# Side-chain swaps in a minibinder for shikimate kinase

The target is shikimate kinase from an Actinomycetota bacterium, possibly a single domain of the full protein. The binding site spans helices, strands and loops, and mixes hydrophobic side chains with charged ones.

Target sequence: MNINLIGMRGVGKSNVARRLSVLTKRPVMSTDVLIEYESGMGLPQFVAARGWRAFRDLEFDIIARLAELDGLIVDCGGGALIDLDSAGDEIYSARKVQLLRDGGPIVYLAGDIPRLAAKTASDPTRPVIDPALSAEAIMRRREPFYVSAADWTIMVERDTRQQAAEAIAARYPE

The binder has 65 residues and meets this site with two helices and the loop between them.

Starting binder sequence: LMSLDELYDIGLEAFEEIVEIATKKYPELKGTKVLIEAHRKFEKKLAELLSEYDKYEKAVEELEN

Computed backbone of the complex, before any changes:
Amino acid sequence: MNINLIGMRGVGKSNVARRLSVLTKRPVMSTDVLIEYESGMGLPQFVAARGWRAFRDLEFDIIARLAELDGLIVDCGGGALIDLDSAGDEIYSARKVQLLRDGGPIVYLAGDIPRLAAKTASDPTRPVIDPALSAEAIMRRREPFYVSAADWTIMVERDTRQQAAEAIAARYPE
Amino acid sequence: LMSLDELYDIGLEAFEEIVEIATKKYPELKGTKVLIEAHRKFEKKLAELLSEYDKYEKAVEELEN
């Protein structure tokens, strides 16, 4: 059984994943890190060179390969629940969500959207999703997808990350 | 004393350098099960190591009390 972590950038998902990894001895597999390994590029460079559709298709391929494995903590990138329709607009990714669910529970690490958007607003290590929208607007557009995909939602703050990891480990012991 | 995140980052930085060297020398490793499985095995060993480090740290604290 895998444990799939979803959450918006800035919530501390990678910190929770690391704490959970120490508690459970499960390896952490980050979809964004694997995209960088596979492409040999940083994420903004990949999107500039190949476009968002190519990024979502590579993300799907990585998720499919991780779903064949067992005992993982899957640290899902912020767009892991996202696909693009024919017009290039963001839609819920049934194909990626089903693969994650086949591997195990999906846990949404939720945070205060205005605070998260302010924290991440000018991060150069992340590709620009839509230059016409604020980070908060993008997060509010995506929130229903996270809620829909989640089997369990945990509110996470800076000082509760260890407690969140402990709760996840207790709920999904093996 | 180093935090969990600092220790984790040291391990990952070392592994990422090895992956960069290997994939520059052998570009055909990209997209393979070999590369993903090597990453999984590394992350598993890192989890085990840091779990043992946590136990060691607790044992030292008990001796100092």

Every structure here is predicted, and every verdict on binding is computed from those structures, not measured. Each candidate makes one or two swaps in the template, meaning the best design so far, and is compared with it.

## The start of helix 1

Would ordering D5N give a better predicted binder than the starting design?

Result: No, an equivalent one. Binder Asp5 hydrogen-bonds to target Asn15 and forms a salt bridge with target Arg18. Neutral Asn5 replaces these with a hydrogen bond to Arg18, apparently an adequate trade. The starting design remains the template.

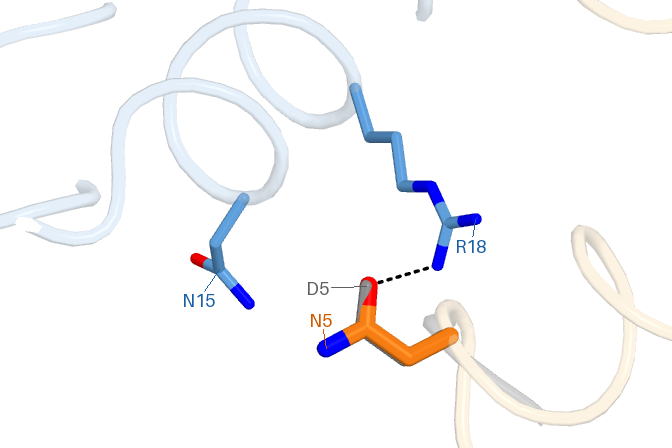
D5N beside target Asn15 and Arg18, with the old side chain gray, the new one orange and target residues blue. Each close-up shows one of several predicted models, with close polar atoms joined by dashes; the text follows the consensus of the predictions, so the two can differ.

Up, down or flat: how does L4I affect predicted binding?

Result: Up. Leucine and isoleucine both only graze target Val22, so the local contacts do not explain the gain. Elsewhere, binder His39 gains a hydrogen bond to target Tyr37, and binder Arg40 settles against target Leu69. Binder Glu16 leaves Tyr37, and the backbone of binder Gly31 loses its hydrogen bond to target Arg65. The swap may subtly reseat the binder. L4I joins the template.

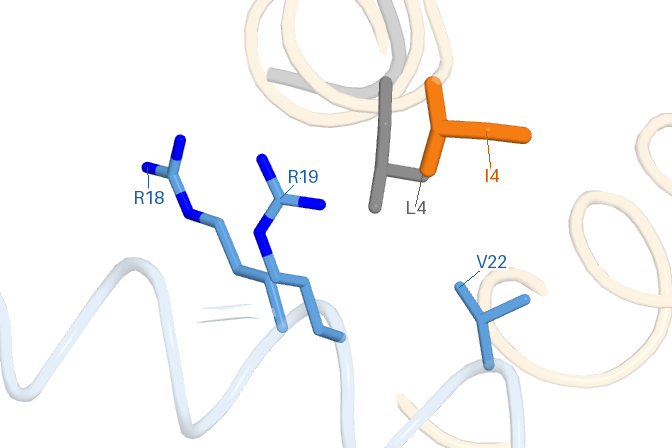
L4I with target Arg18, Arg19 and Val22.

## The patch around target Met29

Would G31K + R40A be a gain or a loss for modelled binding?

Result: A loss. Arg40, on binder helix 2, lies across target Pro27, Met29, Leu69 and Leu72 and hydrogen-bonds to the backbone of target Asp70. Alanine reaches only Met29. In the binder loop, Gly31 brushes target Glu38 and Arg65, whereas Lys31 finds no lasting partner. New salt bridges elsewhere do not compensate. Shortening Arg40 is a plausible cause, though the swaps are not separated.

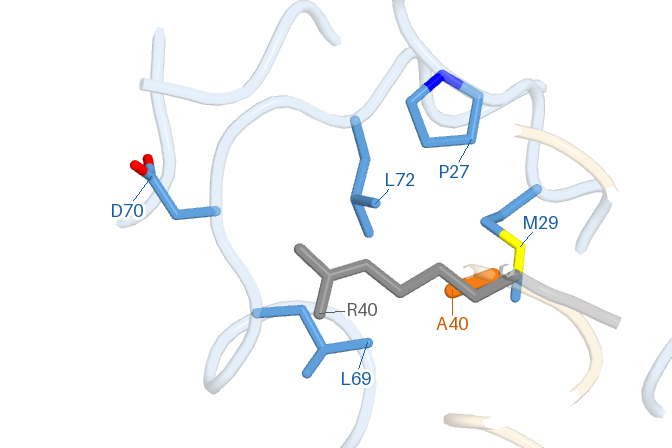
R40A with target Pro27, Met29, Leu69, Asp70 and Leu72.

Does the R40M candidate gain or lose predicted affinity?

Result: It is predicted to lose affinity. Methionine still covers target Pro27, Met29 and Leu72, but gives up Leu69 and the hydrogen bond to Asp70. It can imitate arginine's hydrocarbon stem, but not the polar tip, which seems to matter in this template. Arg40 stays.

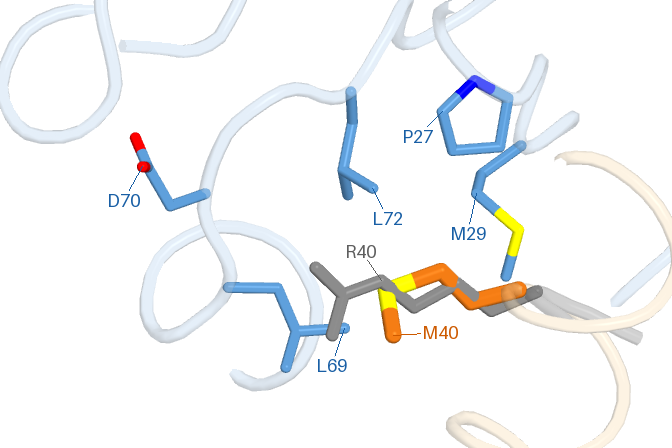
R40M against target Pro27, Met29, Leu69, Asp70 and Leu72.

## The two helices and their connecting loop

Is computed binding lower or higher after Y8D + A47Y?

Result: Far lower. In the template, Tyr8 on helix 1 rests against target Arg18, and Ala47 on helix 2 sits against target Ser21 and Lys25. The candidate cannot be placed reliably on the target, so its contacts are unknown. Removing a ring at position 8 may cost packing, while adding one at 47 may crowd the interface. Neither swap is kept.

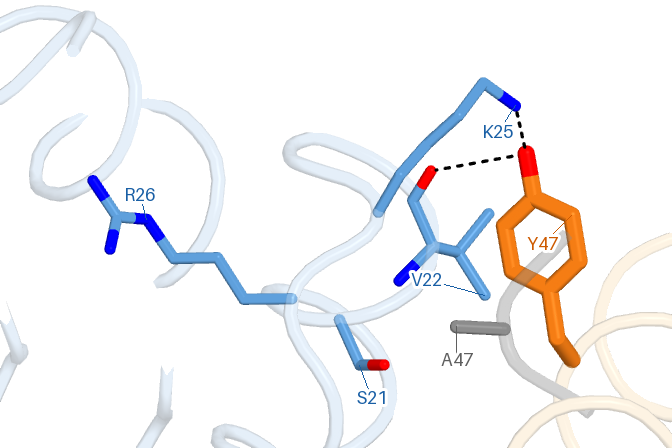
A47Y with target Ser21, Val22, Lys25 and Arg26.

Is K30L + L50R expected to give a better binder than the template?

Result: No, a far worse one in the prediction. Lys30 in the binder loop only skims target Gly40, and Leu50 on helix 2 only skims target Val22. Yet the candidate has no trustworthy bound arrangement. Such light contacts do not explain so large a drop, and the template stands.

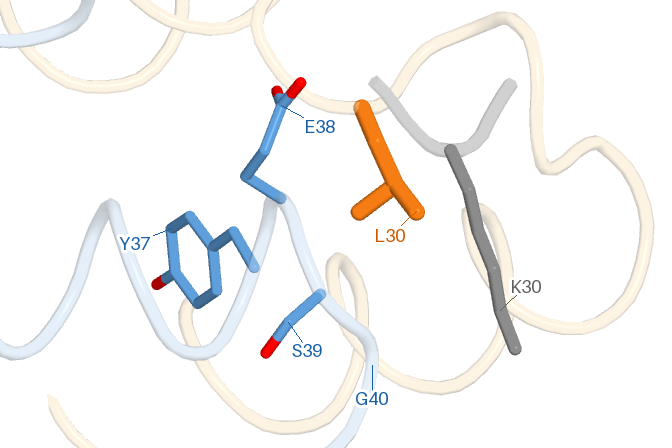
K30L near target Tyr37, Glu38, Ser39 and Gly40.

Does D5F + K44T send predicted binding up, down or nowhere?

Result: Sharply down. Binder Asp5 now pairs with target Arg19 and hydrogen-bonds to target Asn15. Lys44, on binder helix 2, lies against target Pro27 and hydrogen-bonds to the backbone of target Lys25. The candidate's placement is uncertain, but phenylalanine cannot make aspartate's polar contacts, and threonine probably lacks lysine's reach. Either could be responsible, and both are dropped.

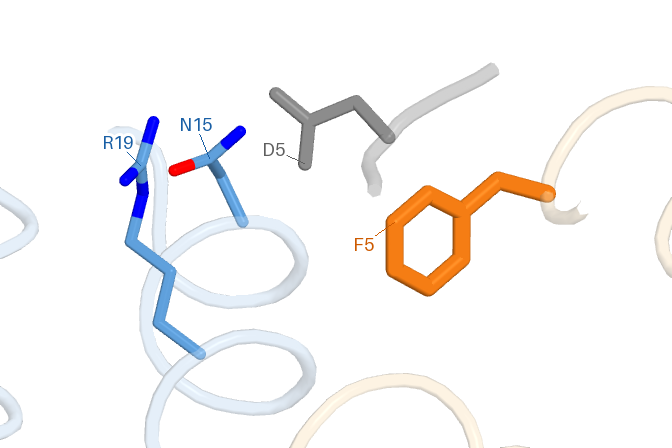
D5F laid onto the template's pose, beside target Asn15 and Arg19.

Is G31N + A47S a predicted gain or loss for binding?

Result: A large loss. Binder Gly31 lightly meets target Glu38 and Arg65, and binder Ala47 nestles against target Ser21 and Lys25. No dependable complex emerges for their replacements. The loop may need glycine's backbone freedom, or position 47 may need a small nonpolar group. Both ideas fit the earlier candidates containing G31K and A47Y, but neither is tested alone. The template is unchanged.

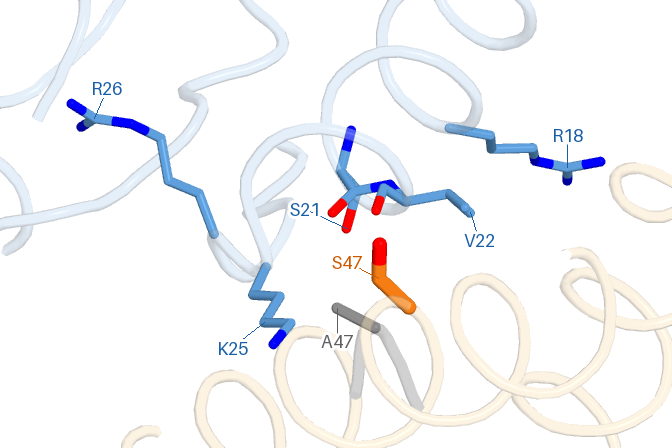
A47S laid onto the template's pose, with target Arg18, Ser21, Val22, Lys25 and Arg26.

Does I36N + H39F gain or lose modelled affinity?

Result: It is predicted to lose a great deal. On binder helix 2, Ile36 presses against target Leu34, while His39 fits among target Met29, Leu34 and Tyr37 and hydrogen-bonds to that tyrosine. The new contacts cannot be read because the docking is unreliable. Asparagine would bring a polar group to a hydrophobic surface, and phenylalanine would keep a ring but forfeit the hydrogen bond. Neither is adopted.

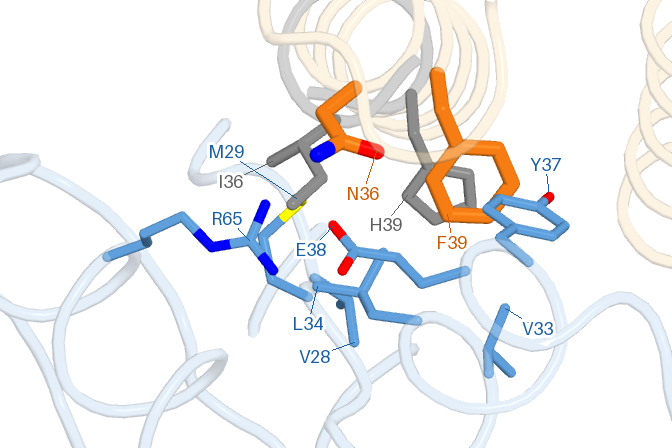
I36N + H39F laid onto the template's pose, with target residues including Met29, Leu34, Tyr37 and Arg65.

## The middle of helix 2 and the nearby loop

Is predicted binding lower or higher after E43V?

Result: Lower. Binder Glu43 lies against target Pro27 and Val28, and valine keeps both contacts. Binder Asp5 regains its salt bridge to target Arg18 and binder Tyr8 engages target Ser21, but binder His39 loses its hydrogen bond to target Tyr37. These mixed changes give no clear cause. Valine's short, branched shape may suit this helical position poorly, and the swap is discarded.

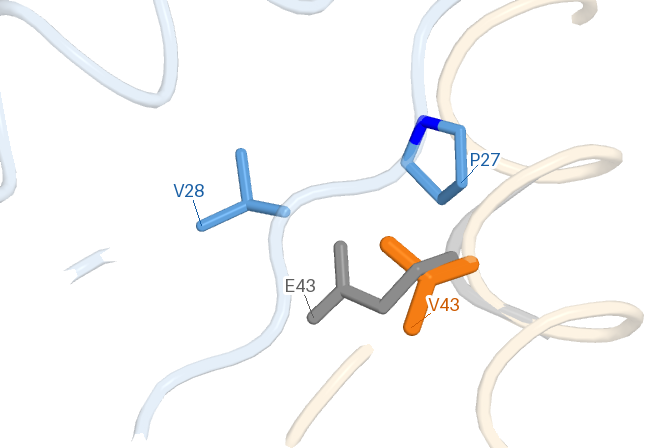
E43V against target Pro27 and Val28.

Would ordering K44R be expected to give a better binder?

Result: No, a worse one is predicted. Arginine preserves the positive charge and the contact with target Pro27, but loses lysine's hydrogen bond to the backbone of target Lys25. This suggests that the position of the donor matters, and that arginine's broad, flat tip fits less well than lysine's compact amine. Lys44 stays.

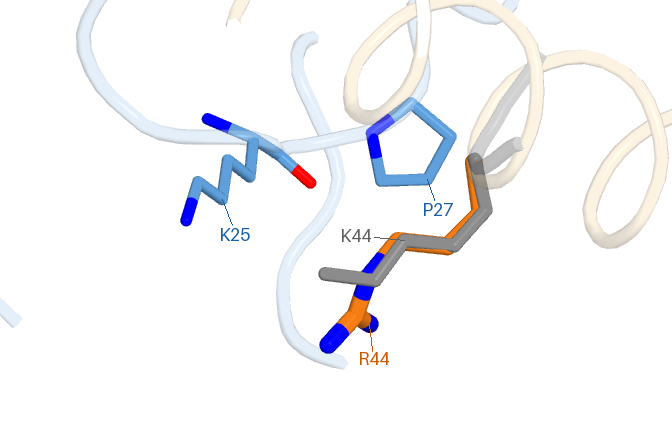
K44R beside target Lys25 and Pro27.

Up, down or flat: what does K30Y + I36R do to computed binding?

Result: Down, by a wide margin. Binder Lys30 has only a glancing contact with target Gly40, while binder Ile36 sits on target Leu34. The candidate finds no convincing position on the target. An arginine at 36 could put charge against that leucine and near the positive target Arg65. As with I36N, losing a hydrophobic side chain is a reasonable suspect, but the accompanying swap prevents a firm assignment. The pair is dropped.

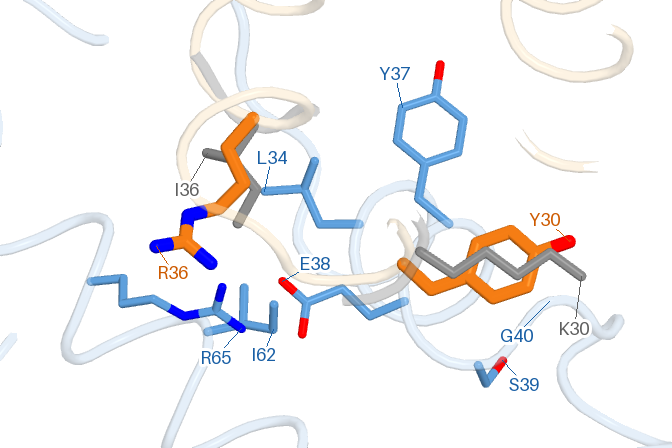
K30Y + I36R laid onto the template's pose, with target residues including Leu34, Tyr37, Gly40 and Arg65.

Would R40F be a gain or a loss for predicted binding?

Result: A loss. Phenylalanine covers target Pro27, Met29, Leu69 and Leu72, just as arginine does, but cannot hydrogen-bond to the Asp70 backbone. The bond from binder His39 to target Tyr37 also goes, although binder Glu52 gains a salt bridge to target Lys25. Alanine, methionine and phenylalanine all lack the Asp70 bond, making it a likely source of arginine's advantage here. The template keeps Arg40.

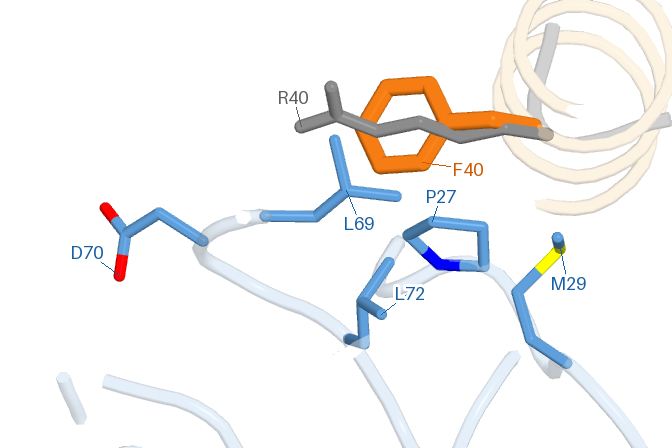
R40F with target Pro27, Met29, Leu69, Asp70 and Leu72.

Does the K33G + E43M candidate gain or lose computed affinity?

Result: It is predicted to gain affinity. In the binder loop, Lys33 grazes target Arg65, and Gly33 grazes both Arg65 and Glu38. Binder Met43 keeps the contact with target Pro27 but not Val28. Binder Glu16 returns to target Tyr37, and the backbone of binder Gly31 hydrogen-bonds to target Glu38. Meanwhile, binder Arg40 leaves target Leu69 and binder Ala47 leaves target Ser21.

Glycine may let the loop settle, and flexible, helix-friendly methionine may suit position 43 better than glutamate or valine. The credit cannot be divided, and both swaps enter the template.

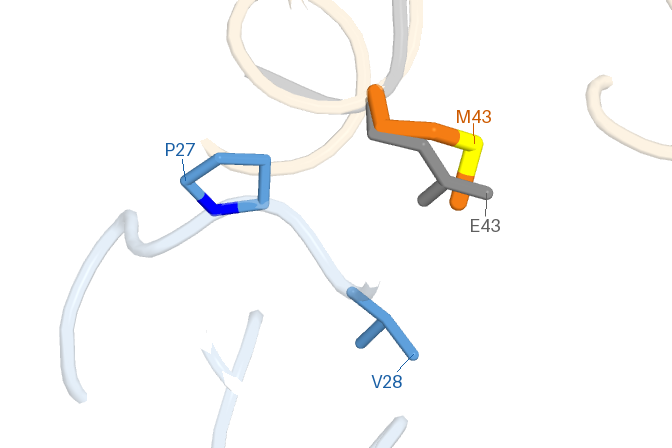
E43M with target Pro27 and Val28.

On this template, is modelled binding lower or higher after R40M?

Result: Neither; essentially the same. Binder Arg40 now rests on target Met29 and Leu72 with no hydrogen bond to Asp70, and methionine makes the same contacts. The swap that was costly earlier is probably neutral because that bond is no longer there to lose. Arg40 is retained.

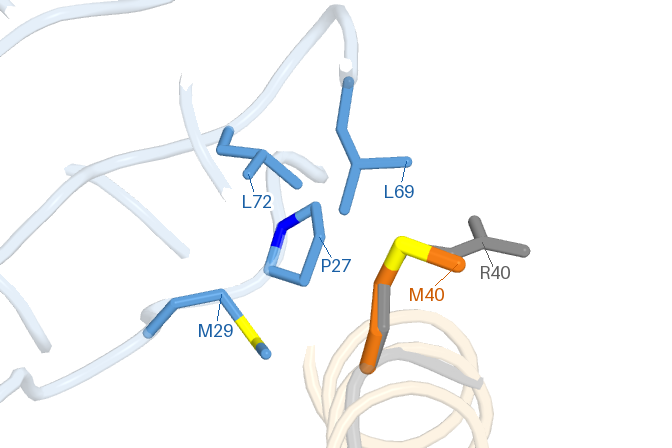
R40M beside target Pro27, Met29, Leu69 and Leu72.

## The rim around target Tyr37

Would ordering E16K + K30R give a better predicted binder than the template?

Result: Yes, a better one. On binder helix 1, Glu16 lies against target Tyr37, whereas Lys16 lies against target Val33. In the binder loop, Lys30 only brushes the target from Tyr37 to Gly40, but Arg30 hydrogen-bonds to the Tyr37 backbone and rests on Glu38. Binder Ile36 shifts from target Glu38 to Arg65, binder Ala47 regains target Ser21, and binder Phe15 leaves Tyr37.

Arginine may anchor the loop, and added positive charge may suit this acidic stretch of the target. Neither swap is tested alone, and both are carried forward.

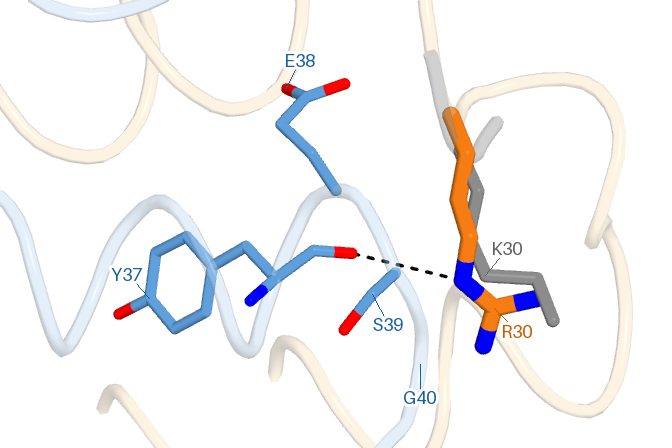
K30R with target Tyr37, Glu38, Ser39 and Gly40.

## The whole interface

The best design overall carries L4I + E16K + K30R + K33G + E43M. It is predicted to bind far better than the starting design, and its interface is modelled with confidence.

Final binder sequence: LMSIDELYDIGLEAFKEIVEIATKKYPELRGTGVLIEAHRKFMKKLAELLSEYDKYEKAVEELEN

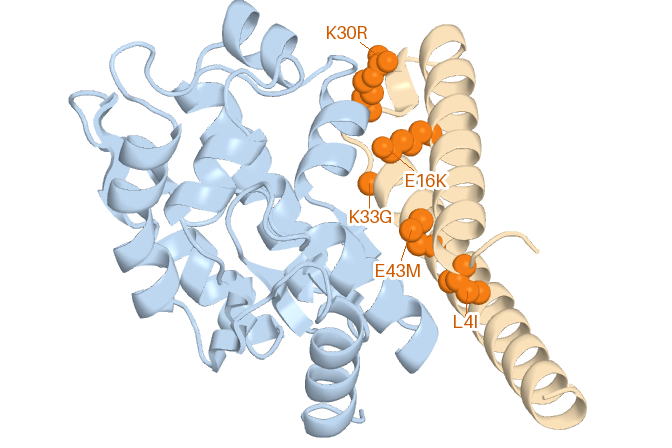
The final complex, with the target pale blue, the binder pale orange and side chains that differ from the start as orange spheres.

The predictions favor an interface carried by binder helix 2. Hydrophobic Ile36 meets target Leu34, and His39 offers both a ring and a hydrogen bond to target Tyr37. Lys44 reaches the backbone of target Lys25, while small Ala47 fits against target Ser21 and Lys25. Of these four positions, only 44 is tested alone. Binder position 40 suits a long side chain over target Met29 and Leu72, with arginine preferred when it can also reach the Asp70 backbone. Methionine at binder position 43 is favored together with glycine at 33.

On binder helix 1, the predictions favor isoleucine at 4 and accept aspartate or asparagine at 5, while Tyr8 and Asp9 engage target Arg18. At the rim, they favor binder Lys16 and Arg30 together, with Gly31 bonding through its backbone to target Glu38 and Arg65.

The clearest swaps to avoid are E43V and K44R, along with nonpolar replacements for binder Arg40 while it holds its hydrogen bond. Paired swaps also warn, less specifically, against polar residues at binder position 36, anything larger than alanine at 47, a side chain at 31, and removing the polar groups at 5 and 39 or the ring at 8. Even lightly engaged positions deserve care, as the steep predicted loss with K30L + L50R shows.